Designing a minibinder against a Eubacteriales ACT domain-containing protein

How do you cover a protein surface that is both greasy and polar? Our target, an ACT domain-containing protein from Eubacteriales, presents strands on which hydrophobic side chains sit among hydroxyls, amides and charges. Covering the former sheds water favorably, but burying the latter can be costly unless they find partners.

Here is the target: MKGILTVVGRDEIGIIAGISNALSKLNINILDVNQTIMNSHFTMFMVVDLVRSDFSFDEIKNELTNLGKKMNLDIKIQREEIFESMHNI

And here is the starting binder: GKIRVKFYDPNGNYIVTVDAENEIEAIFLKLAYQLFEKYSKGGKFDPEKAKKLIKKYKKELKENQ

Predicted starting complex, target first:
């Protein structure tokens, strides 16, 4: 099962490092990263692999939401299936 | 107030307008569109799939609140 992680917030040092560390502790592998600045906001999405995580999707979602609150970022995660068109081509 | 976000295909043709509740939601909607464009394989852009994705993603954002 793959997830799509999206991050929006103020561009500050250590965002990618903090998120990568949290994903590692959740046993989530990063498959792809795309980062840019959009309307003066740090914006990033990651494709992640959830197969090896011992945590439920709801637990992962809660942990990432809490991380976002700690880092003053908006962090969202969805199952890849919400992006069905990405697989039907 | 609400922010109107307009989406265009790679050729500049209009697809859809969606109301975002704030600037952060507008940015998330634009990110979802970037995902669609980047991971659309075969180079075949389908404006109806793009419209459906944007609306579904907006609904999912509210459920993640």
């Amino acid at each position: 099962m793959k997830g799509i992680l999206t991050v929006v917030g103020r561009d500050e040092i250590g965002i990618i490092a903090g998120i990568s560390n949290a994903l590692s502790k959740l046993n989530i592998n990063i498959l792809d990263v795309n980062q840019t600045i959009m309307n003066s906001h740090f914006t990033m999405f990651m494709v992640v692999d959830l197969v090896r995580s011992d945590f439920s999707f709801d637990e992962i979602k809660n942990e990432l939401t809490n991380l976002g609150k700690k880092m003053n970022l908006d962090i969202k995660i969805q199952r890849e299936e919400i992006f069905e068109s990405m697989h039907n081509i | 107030g609400k922010i109107r976000v307009k989406f265009y295909d790679p050729n500049g043709n209009y697809i859809v307008t969606v109301d975002a509740e704030n600037e952060i939601e507008a940015i998330f909607l634009k990110l979802a569109y970037q995902l669609f464009e980047k991971y659309s394989k075969g180079g075949k852009f389908d404006p109806e799939k793009a419209k459906k994705l944007i609306k579904k993603y907006k609904k999912e954002l509210k459920e993640n609140q």

The binder meets this site with two helices. Nothing here is measured: the structures are computed, and every binding outcome is inferred from them. We compare each mutant with the best design so far, the reference, and carry its mutations forward only if it takes over that role.

1. We begin with p.Glu23Gln and p.Leu61Phe; predicted target binding is diminished. In the reference, Glu23 on the first helix rests against target His41, and Leu61 on the second against target Lys76. The mutant cannot be placed reliably, so contacts cannot tell us which mutation is responsible.

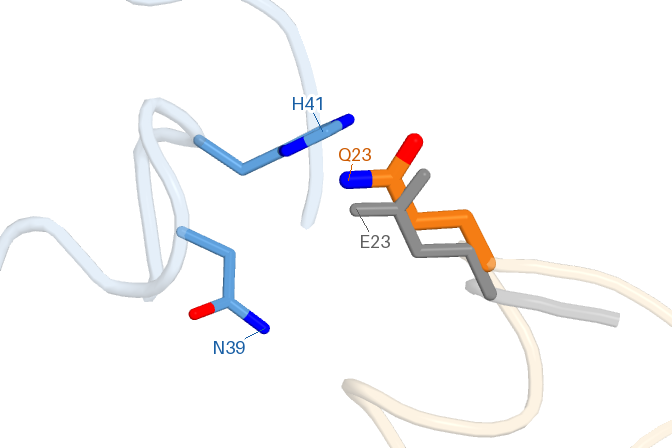
Mutation p.Glu23Gln near target Asn39 and His41, with the old side chain gray, the new one orange and target residues blue. Each close-up shows one of several predicted models, with close polar atoms joined by dashes; the text follows the consensus of the predictions, so the two can differ.

2. The expected effect of p.Leu53Lys with p.Asn64Ala on affinity is detrimental. Both sit on the second helix, where Leu53 meets target Phe83 and Asn64 hydrogen-bonds to target Lys61. Charging a greasy contact or deleting that amide could each hurt, but the mutant's placement is too uncertain to say.

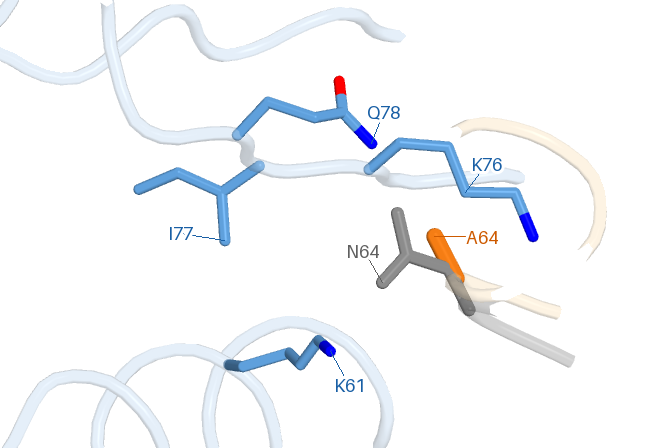
Mutation p.Asn64Ala, overlaid on the earlier design's pose, near target Lys61, Lys76 and Gln78.

3. Seemingly, p.Phe28His gives far higher predicted affinity, and it becomes the reference. On the first helix, Phe28 covers target Thr6, Val8, Asp74 and Lys76. Histidine keeps those neighbors, adds target Val7, and hydrogen-bonds to target Thr6 and Asp74. Binder Ile27 and Leu31 also pack more widely. We can infer that this spot prefers a ring that satisfies the polar groups it covers.

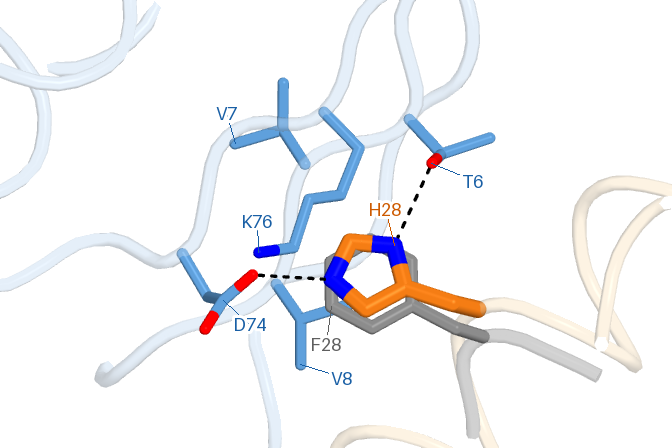
Mutation p.Phe28His among target Thr6, Val7, Val8, Asp74 and Lys76.

4. For modelled binding, p.Tyr39Met with p.Gln65Trp is harmful. Tyr39, on the first helix, hydrogen-bonds to target Asp32 and touches target Val47. Methionine loses both and lies against target Phe83 and His87. The binder's terminal tryptophan makes fuller contact with target Lys76, but perhaps cannot repay the missing hydroxyl.

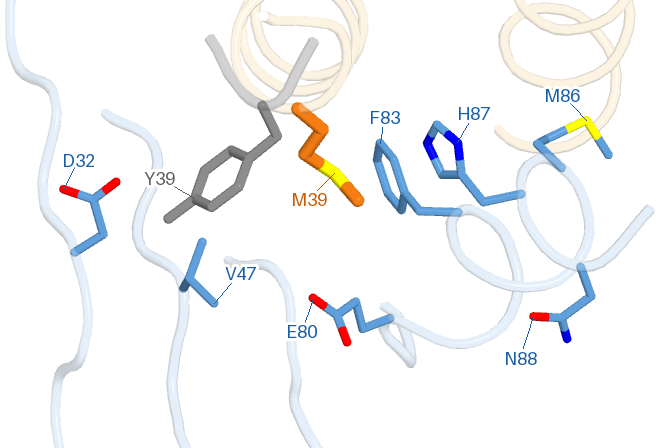
Mutation p.Tyr39Met near target Asp32, Val47, Phe83 and His87.

5. With p.Ala32Ile and p.Glu60Leu, predicted engagement likely intensifies, and we keep both. On the second helix, Glu60 reaches only target Gln78, whereas leucine also reaches target Ile82 and Phe83, plausibly suiting that greasy patch. On the first, Ile32 gives up alanine's contact with target Phe83 and merely grazes the site. We cannot divide the credit.

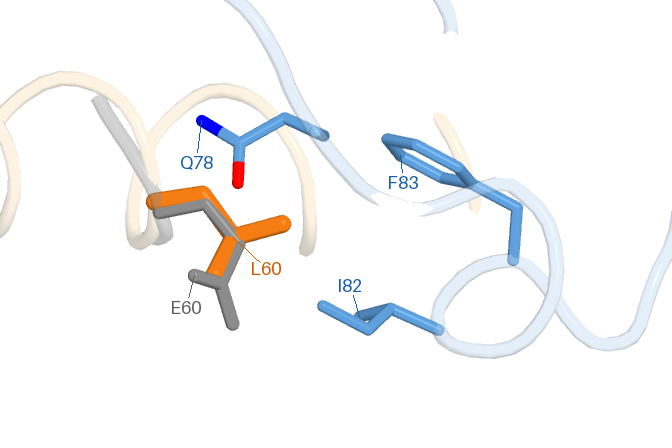
Mutation p.Glu60Leu beside target Gln78, Ile82 and Phe83.

6. Mutant p.Leu61Arg is predicted to be affinity-lowering. Like leucine, arginine lies against target Lys76, but it brings positive charge close to positive charge. Binder Tyr57 also loses its hydrogen bond to target Thr6, so repulsion may unsettle the neighborhood.

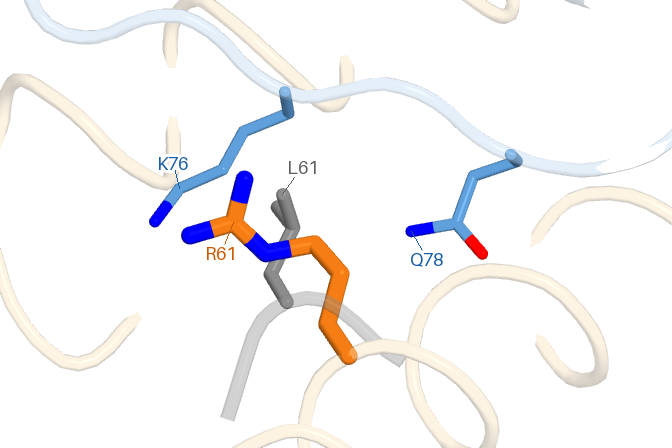
Mutation p.Leu61Arg beside target Lys76 and Gln78.

7. Next is p.Leu61Ala; computed target binding is diminished. Alanine has no lasting contact with target Lys76, and binder Tyr57 again lets go of target Thr6. No charge is added this time, which suggests that leucine's packing against the lysine is useful in itself.

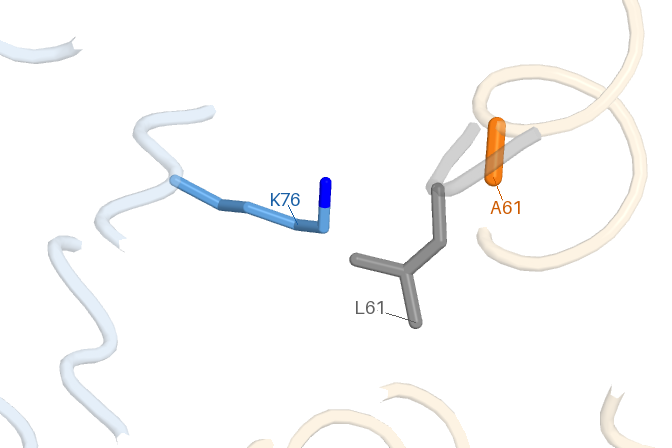
Mutation p.Leu61Ala beside target Lys76.

8. The effect of p.Leu35Ile with p.Leu60Ala on predicted affinity is detrimental. On the first helix, Ile35 retains target Ile4 and Phe45 but loses target Met86. Ala60 abandons target Ile82 and Phe83 and only brushes target Gln78. Thinner hydrophobic coverage at either position could explain the result.

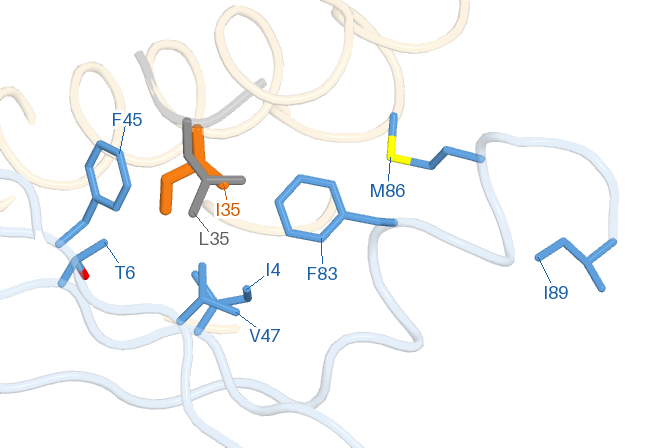
Mutation p.Leu35Ile near target Ile4, Phe45 and Met86.

9. With p.His28Ser and p.Leu60Gln, modelled affinity appears far lower than the reference's. Serine is polar, yet apparently too short to reproduce histidine's hydrogen bonds to target Thr6 and Asp74, or its broad packing. Gln60 meanwhile loses target Ile82 and Phe83, so both helices give up contact together.

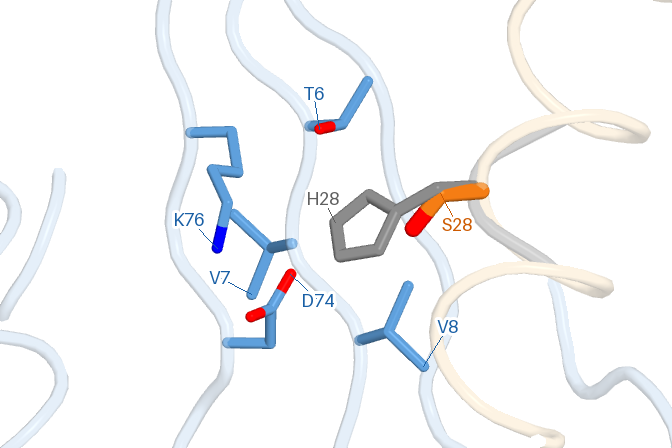
Mutation p.His28Ser among target Thr6, Val8 and Asp74.

10. For predicted binding, p.Ile24Val is essentially inconsequential, and the reference stands. Either side chain, early in the first helix, rests on target Val8 and Asp74. Isoleucine's extra carbon seems dispensable.

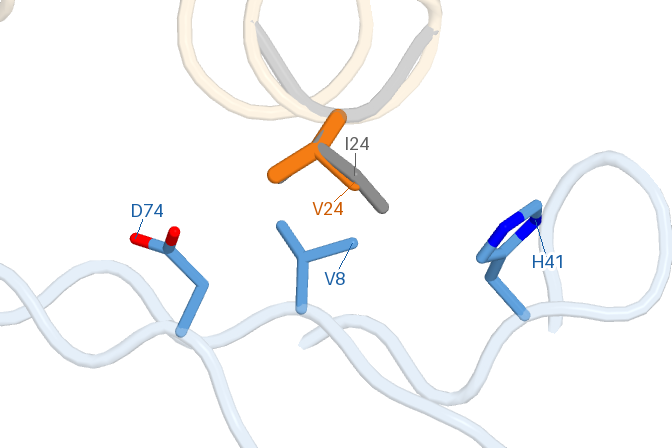
Mutation p.Ile24Val near target Val8, His41 and Asp74.

11. With p.Gln34Val, modelled engagement likely fades. Gln34 extends from the first helix onto target Phe45, which the shorter, branched valine scarcely reaches. Binder Tyr57 and Leu60 also lose target Phe83. Reach may matter more here than greasiness.

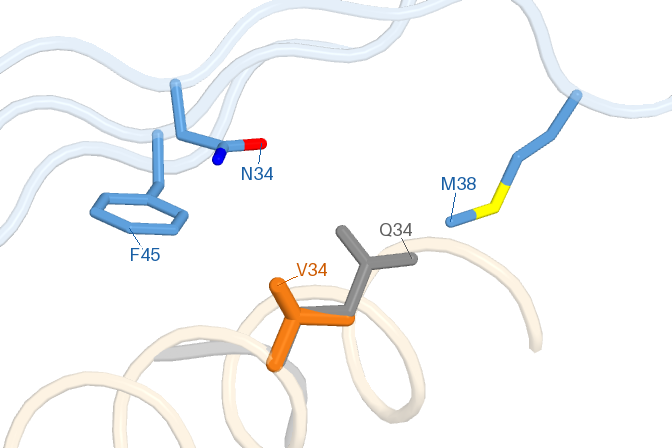
Mutation p.Gln34Val near target Asn34, Met38 and Phe45.

12. The pair p.Ile27Leu and p.Asn64Glu is computed to be affinity-enhancing, and both enter the reference. On the first helix, Leu27 keeps isoleucine's target partners, Val8, Met38, His41 and Thr43, while nearby Leu31 gains target Met38 and Phe45. Glu64 replaces a hydrogen bond to target Lys61 with salt bridges to target Lys61 and Lys76, plus a hydrogen bond to target Gln78. Charge pairing is an attractive explanation, though neither mutation is tested alone.

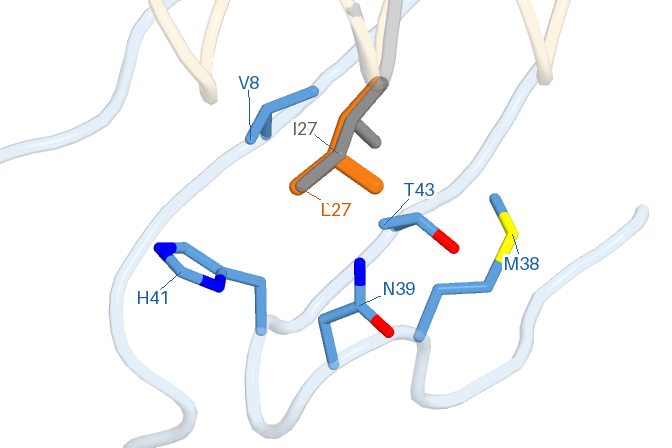
Mutation p.Ile27Leu among target Val8, Met38, His41 and Thr43.

13. Now take p.Ile15Val and p.Gln34Met; predicted binding is roughly preserved, and we keep neither. Binder position 15, on a strand, makes no lasting target contact either way. Met34 holds target Met38 while losing glutamine's contact with target Phe45, so that contact seems optional for a long side chain.

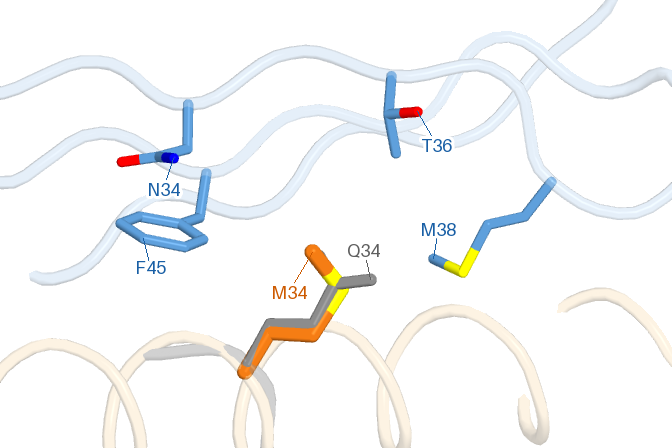
Mutation p.Gln34Met near target Asn34, Thr36, Met38 and Phe45.

14. From p.Gln34Met with p.Ser40Thr, no appreciable effect on affinity is expected, and the reference stays. Methionine again retains only target Met38. On the first helix, Thr40 skims target Ile89, where serine has no regular partner. This supports methionine as a tolerable substitute for glutamine.

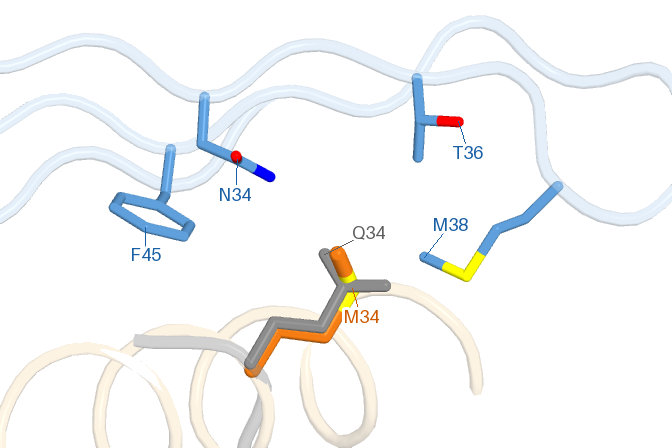
Mutation p.Gln34Met beside target Met38 and Phe45.

15. With p.Leu35Glu and p.Glu64Arg, computed affinity seems far lower than the reference's. Glu35 gains a hydrogen bond to target Asn34, but leaves target Ile4 and puts a charge against target Phe45 and Phe83. Arg64 forfeits the salt bridges to target Lys61 and Lys76 and finds no stable partner. Either mismatch could be costly.

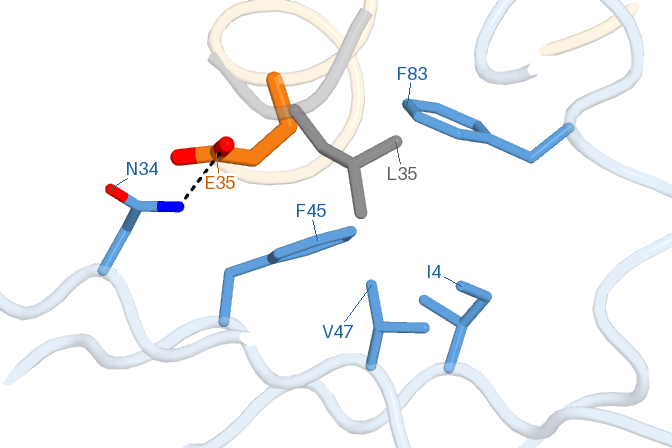
Mutation p.Leu35Glu among target Ile4, Asn34, Phe45 and Phe83.

16. For predicted binding, p.Ile32Asp with p.Gln34Ser is very harmful. Binder Ile32 lightly touches target Ile4 and Thr6; aspartate grazes only the latter, and may pay for holding an unpaired charge near the interface. Ser34 loses target Met38 and nearly loses target Phe45, again suggesting a need for length.

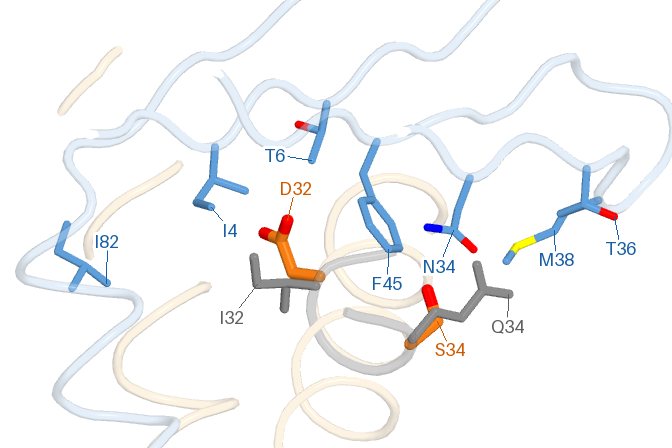
Mutations p.Gln34Ser and p.Ile32Asp near target Ile4, Thr6, Met38 and Phe45.

17. With p.Phe36Leu and p.Glu64Gln, computed engagement likely fades. On the first helix, Leu36 meets target Met86 more fully than phenylalanine does. Gln64 still touches target Lys61 and Lys76, and hydrogen-bonds to target Gln78 and the backbone of target Ile77, but the salt bridges are gone. That points toward the charge mattering, although Leu36 could share responsibility.

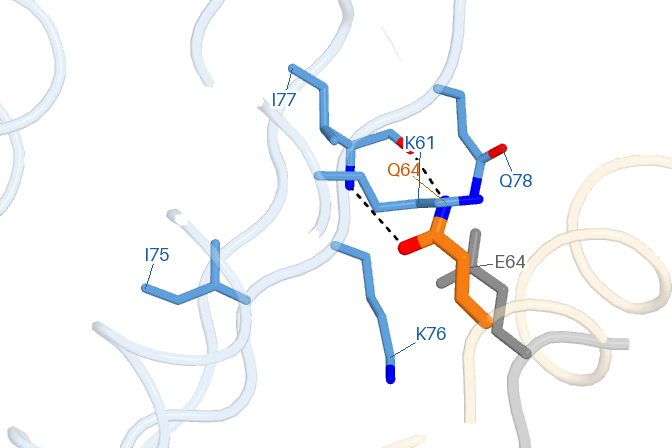
Mutation p.Glu64Gln near target Lys61, Lys76, Ile77 and Gln78.

18. The pair p.Ile24Thr and p.Leu60His is predicted to be affinity-lowering. Thr24 keeps target Val8 and Asp74, while His60 keeps target Ile82 but loses target Gln78. Both mutations make a hydrophobic contact more polar, which may be the cost.

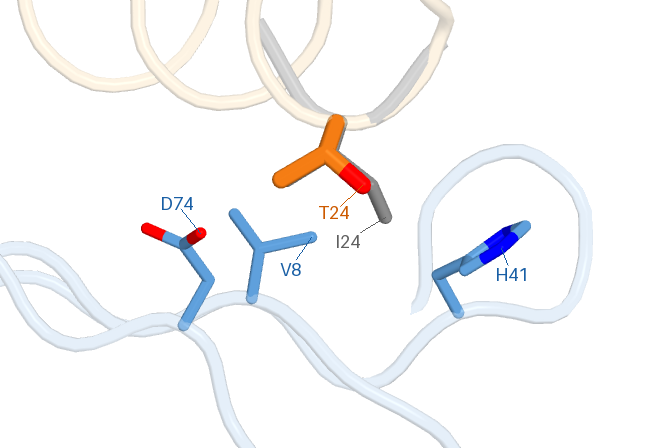
Mutation p.Ile24Thr near target Val8, His41 and Asp74.

Our best design overall is therefore mutant 12, carrying p.Ile27Leu, p.Phe28His, p.Ala32Ile, p.Glu60Leu and p.Asn64Glu. Its interface is modelled with confidence, and its predicted binding is far better than the starting binder's.

Here is its sequence: GKIRVKFYDPNGNYIVTVDAENEIEALHLKLIYQLFEKYSKGGKFDPEKAKKLIKKYKKLLKEEQ

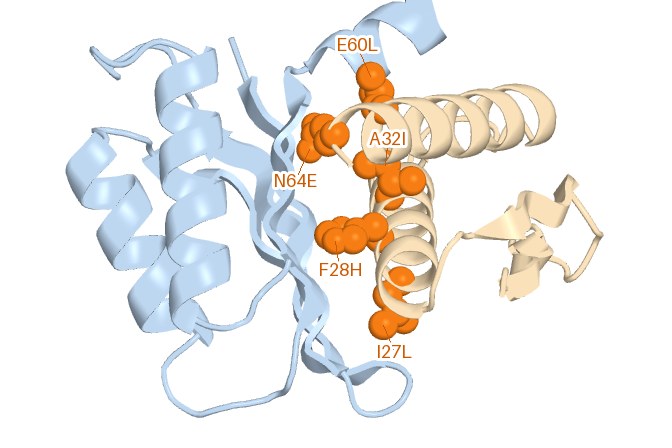
The whole final complex, with the target pale blue, the binder pale orange and side chains that differ from the start as orange spheres.

So what does this target want? On the binder's first helix, the predictions most clearly favor histidine at 28, pairing with target Thr6 and Asp74. Around it they favor aliphatic side chains at 24, 27, 31 and 35 over the target's strands, and a long one, glutamine or methionine, at 34. Binder Lys38 and Tyr39 supply partners for target Asp32.

On the second helix, they favor Tyr57 bonding to target Thr6, leucine at 60 against target Gln78 and Ile82, leucine at 61 against target Lys76, and glutamate at 64 pairing with target Lys61 and Lys76. Some of these preferences rest on paired mutations or on contacts alone. With that caution, the predictions favor avoiding acids at binder positions 32 and 35, positive charge at 61 and 64, and short side chains at 28, 34, 60 and 61.